Interviewer: An arginine stands out from one of the target's helices, offering both a positive charge and a long side chain to lean against. The target is a bacterial HTH LysR-type domain-containing protein, with this sequence: MDTKWLEDFVSLAETRSFSRSAQLRHITQSAFSRRIQSLEAWAGTDLINRSSYPTTLTPAGEVLHAKALELLQSLQSIKSEMKDEHDPKSDNHPA

The binder, a 94-residue minibinder, starts as: SIEQAKIDILKRKFQALVEMAEAGEDPKVVIKKLKKLLLDVGRMQKVIFILLQEDPENKAENEEYEAQLIALSNEIDDLFEYLYAVEAAQEAAQ

Here is the predicted structure of the unmutated complex.
């Protein structure tokens, strides 16, 4: 699972348009569609309701959307913590 | 190819719905049929996604099928917007 897929999904949930979200994400609609489908494969379930316009979320998609900003923020915090643990300044501080 | 034949069927179904809309058919009827078509397009997009992962020897062909399905889905979205606008205008006039 790639965090870019989560960012794409959040954009889709908010714009409700594959075309609009692909534009905002600065990628082709083909690439955007593949990333959404990759996220659904990772989740093991559909996140997007395929029979609706404008685009809507499945119940699983609603769960993920509600948590996605927290997940993305937590991943950034974890990355920062791992960088600080590896940083020579961090290593020189403990004692 | 089997994939192209299936996509051509979806395109013909879409054109039939465009003709119904242009003929002034009840937008609720056309919207219902258009939702069914969108589901079929989405199912075909899933099939092509699997082929892109599992059949690399035919990558170029499968990328072309993907592009056609995306273009069709965008046309379907445009028809939805038109039909919803017609429906809203009819409701405002009542």
């Amino acid at each position: 699972m790639d965090t870019k897929w989560l960012e794409d999904f959040v954009s889709l949930a908010e714009t409700r348009s594959f075309s609009r979200s692909a534009q905002l994400r600065h990628i082709t609609q083909s690439a955007f569609s593949r990333r959404i489908q990759s996220l659904e494969a990772w989740a093991g379930t559909d996140l997007i309701n395929r029979s609706s316009y404008p685009t809507t979320l499945t119940p699983a998609g609603e769960v993920l959307h509600a948590k996605a900003l927290e997940l993305l923020q937590s991943l950034q915090s974890i990355k920062s913590e791992m960088k600080d643990e590896h940083d020579p300044k961090s290593d020189n501080h403990p004692a | 190819s089997i994939e192209q034949a299936k996509i051509d069927i979806l395109k013909r179904k879409f054109q039939a719905l465009v003709e119904m809309a242009e003929a002034g058919e009840d937008p609720k009827v056309v919207i219902k049929k258009l939702k069914k078509l969108l589901l079929d397009v989405g199912r075909m997009q899933k099939v092509i996604f699997i082929l892109l992962q599992e059949d690399p020897e035919n990558k170029a062909e499968n990328e072309e099928y993907e592009a056609q399905l995306i273009a069709l889905s965008n046309e379907i979205d445009d028809l939805f917007e038109y039909l919803y606008a017609v429906e809203a205008a009819q409701e405002a006039a009542q």

How do the two meet?

Designer: Every structure and effect on binding here is computed, not measured. The binder's second and third helices cover a helical stretch of the target, from Q29 to S38, which includes that arginine, R34. They also reach the target's loop residues D46, S51 and Y53. Each mutant is compared with the template, meaning the best design so far.

Interviewer: Take F49Q. In the binder's second helix, F49 rests against the target's R34, Q37 and S38. What does glutamine do there?

Designer: It comes out far behind in the prediction, and the binder has no reliable placement. Glutamine probably cannot replace the broad, flat surface that the ring lays against those side chains.

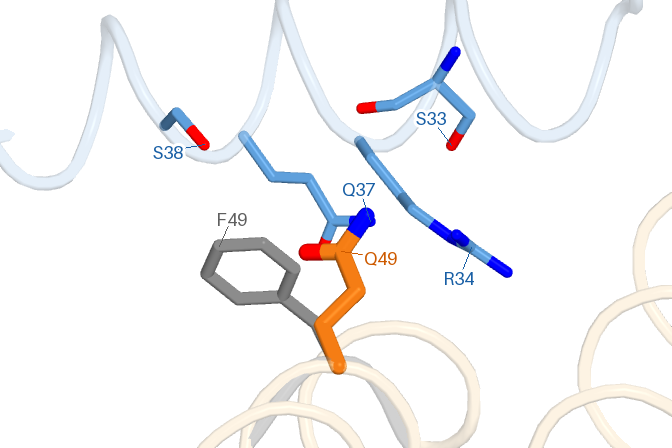
F49Q overlaid on the template's pose, with the old side chain gray, the new one orange, and target residues S33, R34, Q37 and S38 blue. Each close-up shows one of several predicted models, with close polar atoms joined by dashes; the text counts only contacts that most of the models share.

Interviewer: And F49L, which keeps that position hydrophobic?

Designer: This mutant ranks far lower, again without a dependable pose. Hydrophobicity alone seems insufficient, perhaps because leucine is shorter and branched where phenylalanine is flat.

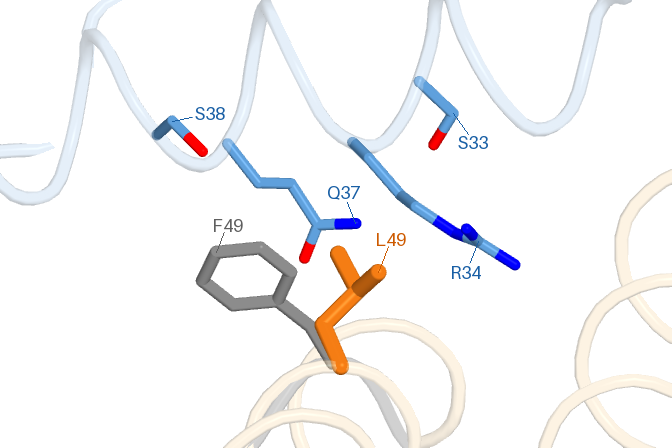
F49L overlaid on the template's pose, near the target's S33, R34, Q37 and S38.

Interviewer: In the third helix, the binder's D77 lies against the target's Y53. How does D77V fare?

Designer: It is expected to hurt badly, and the complex becomes uncertain. Valine removes a charge and branches close to the backbone, which suits helices poorly. Either could disturb the fit beside the tyrosine.

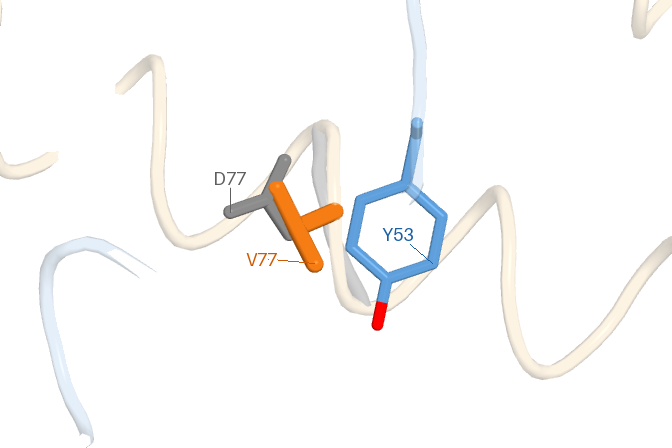
D77V overlaid on the template's pose, beside the target's Y53.

Interviewer: The binder's E66, also in the third helix, touches the target's S30 and R34 and forms a salt bridge with the arginine. What about E66M?

Designer: The prediction puts it far behind, with no trustworthy docking. Methionine has similar reach but no charge, so the lost salt bridge is the likely cause.

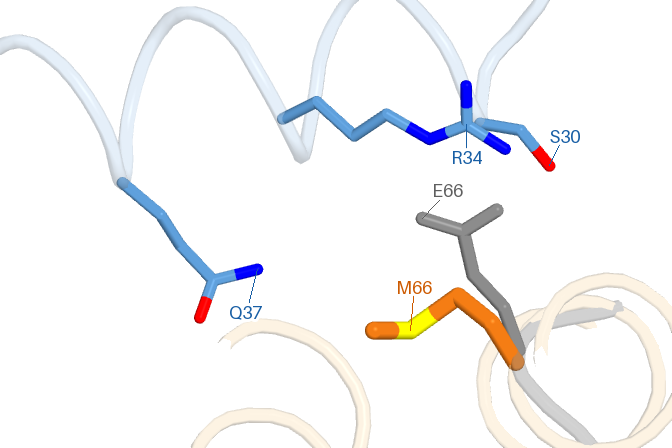
E66M overlaid on the template's pose, with the target's S30, R34 and Q37.

Interviewer: F49M puts methionine where the binder's ring meets the target's R34, Q37 and S38. How does that compare?

Designer: Far lower in the ranking, and the pose is unresolved. A flexible hydrophobic chain does not stand in for phenylalanine, any more than leucine or glutamine does. I infer that the ring's size and flatness matter.

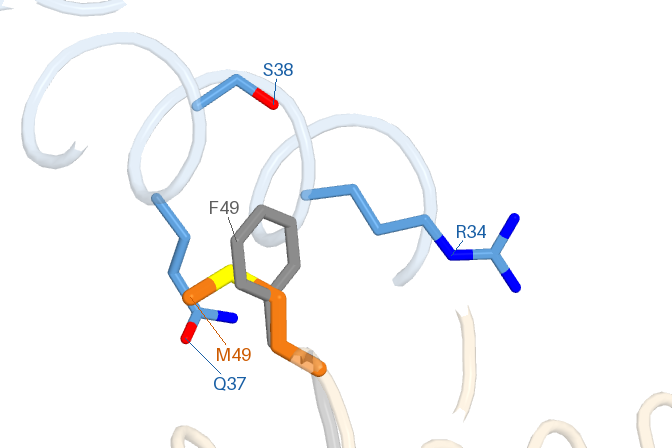
F49M overlaid on the template's pose, facing the target's R34, Q37 and S38.

Interviewer: E63L/I70L/Y84P changes the binder's third helix. E63 forms a salt bridge with the target's R34, I70 sits against Q29 and S30, and Y84 leans on Y53. What happens?

Designer: Together they are expected to hurt greatly, leaving no clear binding arrangement. A charge pair disappears, a hydrophobic contact changes shape, and a helix-breaking proline replaces a ring. I cannot divide the blame among them.

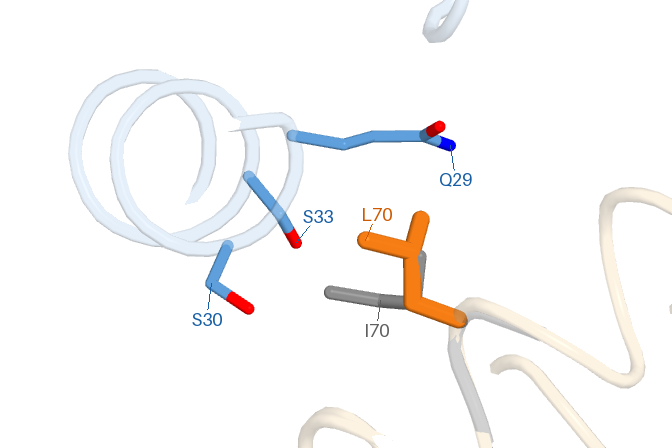
I70L overlaid on the template's pose, near the target's Q29, S30 and S33.

Interviewer: L38 in the binder's second helix contacts S51 in the target's loop. What does L38A do?

Designer: It comes out ahead in the prediction and becomes the template. Alanine still touches S51, so the contact needs little bulk. The smaller side chain may let the loop settle more comfortably, and alanine also suits a helix well.

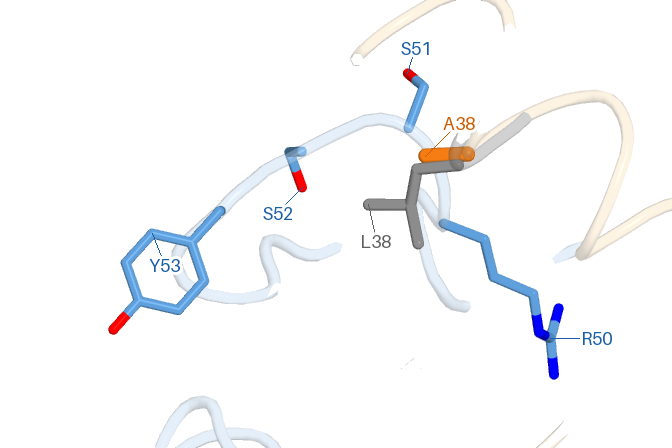
L38A beside the target's R50, S51, S52 and Y53.

Interviewer: With that alanine in place, consider E66N, at the binder glutamate that touches the target's S30 and pairs with R34.

Designer: It ranks far lower, and no convincing pose emerges. Asparagine is polar, but shorter and neutral. As with methionine, the missing negative charge is a plausible explanation.

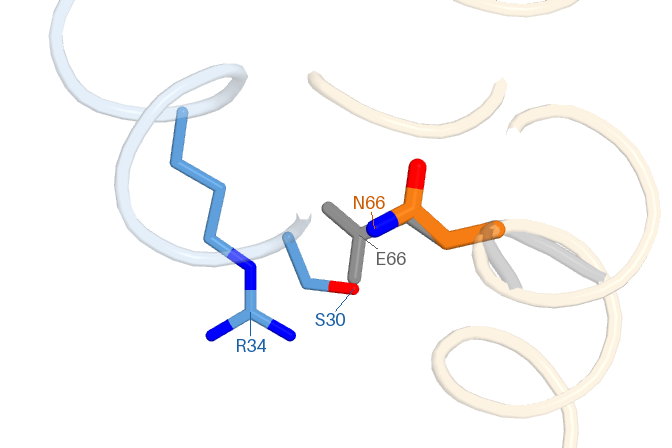
E66N overlaid on the template's pose, with the target's S30 and R34.

Interviewer: D78, in the binder's third helix, has no consistent contact with the target. What comes of D78E?

Designer: It is expected to help a great deal, and it joins L38A in the template. E78 makes no lasting contact either, and the binder's E66 loses its touch on the target's S30, so the contacts do not explain the gain. Glutamate favors helices more than aspartate does, and might steady the stretch facing Y53.

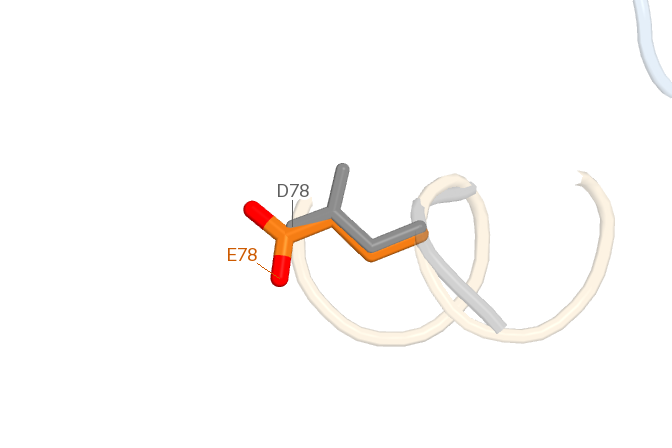
D78E, with no target residue close enough to be drawn.

Interviewer: A67 is another third-helix residue without a regular partner on the target. And A67S?

Designer: The ranking is about the same, so the template keeps alanine. Serine finds no partner either, and the added hydroxyl seems to matter little.

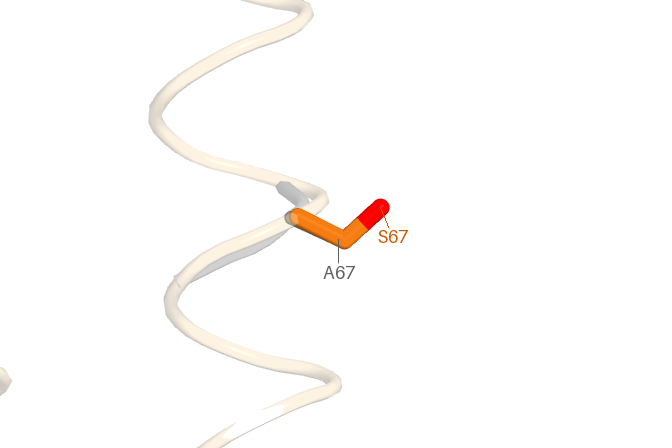
A67S, with no target residue near enough to show.

Interviewer: How about A38L/E66Q/F80L? The binder's A38 touches the target's S51, E66 lies along R34 and pairs with its charge, and F80 rests on Y53.

Designer: That mutant falls far behind in the prediction, with no secure placement. It undoes the favorable alanine, neutralizes E66 and removes a ring beside the tyrosine. The result fits the other E66 mutants, but does not isolate any one mutation.

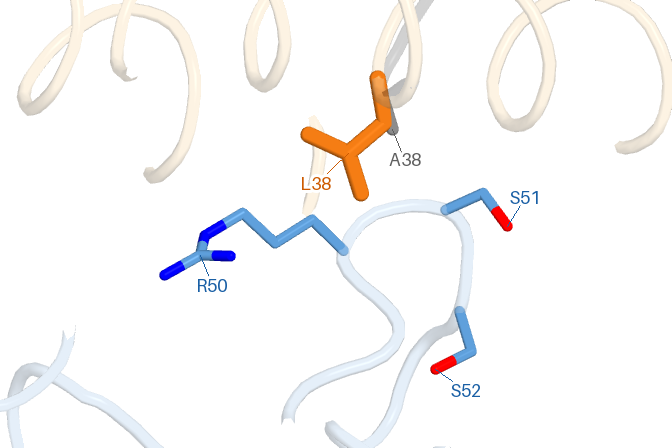
A38L overlaid on the template's pose, near the target's R50, S51 and S52.

Interviewer: E3 lies in the binder's first helix and has no stable target contact. Does E3Q change anything?

Designer: It comes out roughly level in the prediction and is not kept. Glutamine stays clear of the target too, which suggests this charge has little role at the interface.

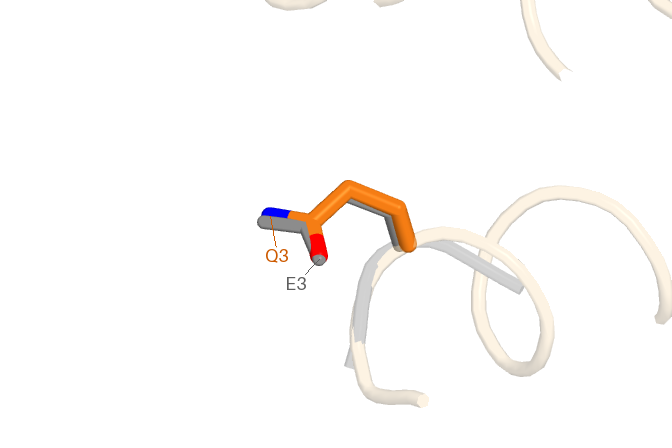
E3Q, with no target residue within drawing range.

Interviewer: E63R reverses the charge of a binder glutamate that forms a salt bridge with the target's R34. What is the result?

Designer: It is expected to hurt severely, and the binder's position becomes unreliable. An attractive pair gives way to two positive side chains, which probably repel. This time the mutation stands alone, so the loss traces to position 63.

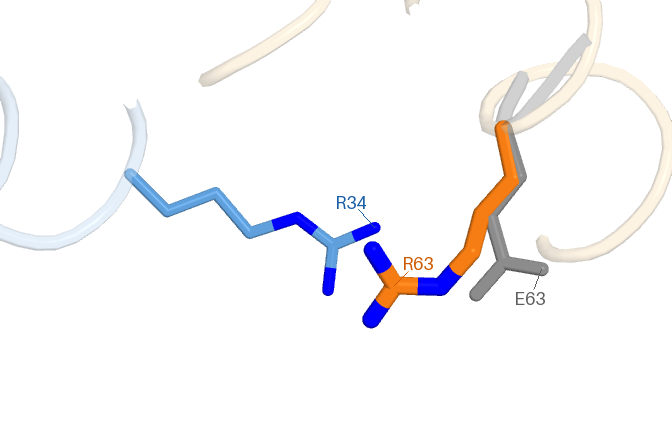
E63R overlaid on the template's pose, opposite the target's R34.

Interviewer: And E66R, at the other binder glutamate, which both lies against R34 and pairs with it?

Designer: It too ranks far lower, without a credible pose. Repulsion and bulk may contribute, but neutral replacements also rank far lower. The simplest reading is that R34 needs an acidic partner here, even with E63 present.

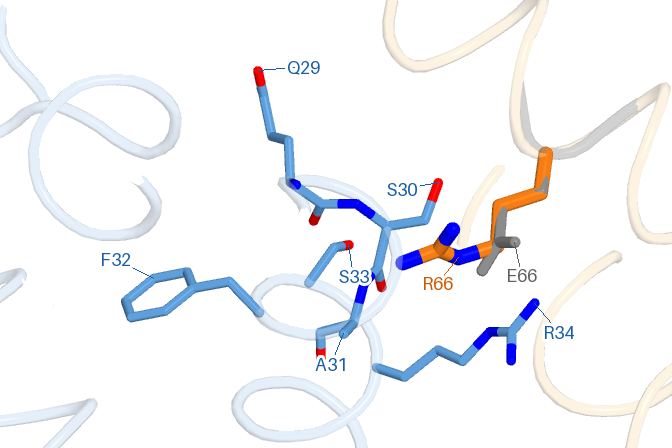
E66R overlaid on the template's pose, with the target's Q29, S30, A31, F32, S33 and R34.

Interviewer: In the template, the binder's A38 and L39 both touch the target's S51, and D77 meets Y53. What does A38L/L39V/D77P do?

Designer: The prediction places it far behind and settles on no firm complex. Proline within the third helix is a natural suspect, since it lacks the backbone hydrogen that a helix needs. But the restored leucine and the shorter, branched valine could also disturb the contact with S51.

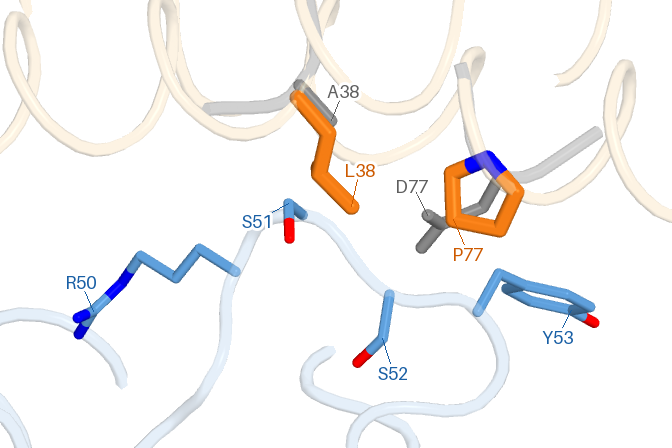
A38L and D77P overlaid on the template's pose, with the target's R50, S51, S52 and Y53.

Interviewer: Q45, in the binder's second helix, only grazes the target's S33, Q37 and R50. What about Q45W?

Designer: It ranks far lower. There is still a modelled complex, in which tryptophan presses against the target's F18 and R50, and the binder's E66 gains a hydrogen bond to S30. Those contacts do not account for the drop. The large ring may strain the surrounding fit, and added contact is evidently no guarantee of a better design.

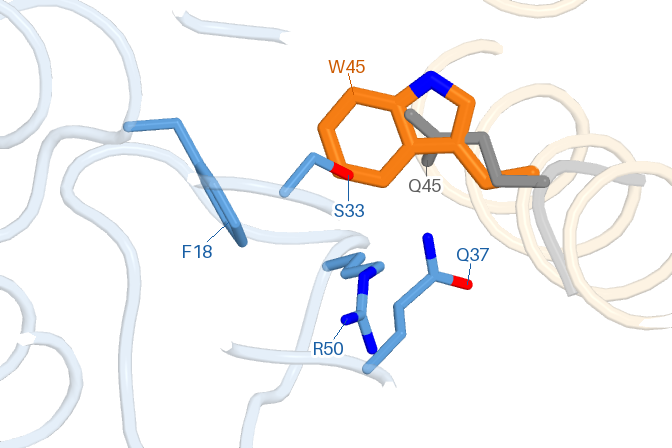
Q45W among the target's F18, S33, Q37 and R50.

Interviewer: A60E/E61K/S73Q alters third-helix residues of the binder, none of which keeps up a contact with the target. How does it do?

Designer: It comes out ahead in the prediction and becomes the template. Q73 reaches the target's F18, and the binder's Y84 gains a hydrogen bond to the backbone of Y53. E60 and K61 form no persistent target contacts. Glutamine's extra reach is an appealing explanation, but the mutations arrive together, so none can take the credit alone.

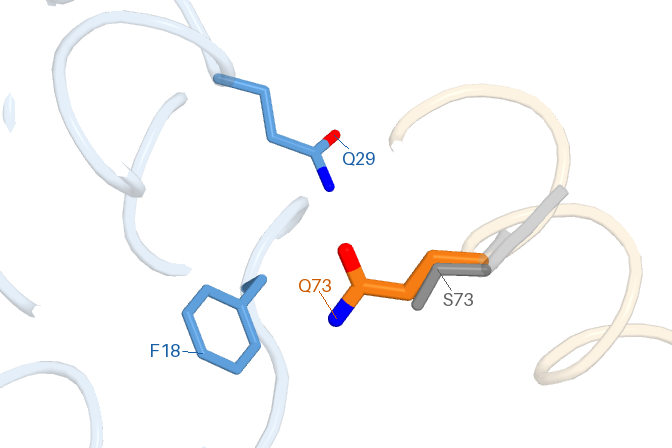
S73Q near the target's F18 and Q29.

Interviewer: Which design is best overall?

Designer: That one, carrying L38A/A60E/E61K/S73Q/D78E. It ranks far higher than the starting design, and its interface is predicted with confidence. Its sequence is: SIEQAKIDILKRKFQALVEMAEAGEDPKVVIKKLKKLALDVGRMQKVIFILLQEDPENKEKNEEYEAQLIALQNEIDELFEYLYAVEAAQEAAQ

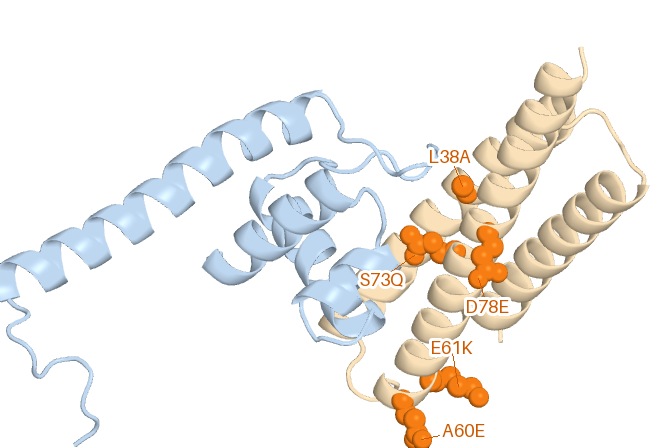
The whole final complex, with the target pale blue, the binder pale orange, and side chains that differ from the start as orange spheres.

Interviewer: So what does this target want from a binder?

Designer: The predictions favor surrounding the target's R34 with glutamates at binder positions 63 and 66 and a phenylalanine at 49, which also covers Q37 and S38. Near the target's S51, they prefer a small alanine at 38, alongside L39. Around its Y53, the best design keeps D77, F80, E81 and Y84, although only D77 is changed alone.

The modelled interface also pairs the binder's K46 with the target's D46, sets I70 against Q29 and S30, gives N74 a hydrogen bond to Q29, and lays Q73 on F18. None of these is tested singly. Away from the contacts, glutamate is favored over aspartate at 78.

The predictions argue against neutralizing E66, putting a positive charge at 63 or 66, swapping F49 for a nonaromatic side chain, and placing valine at 77 or tryptophan at 45. Prolines in the third helix also look unwise, though they appear only alongside other mutations.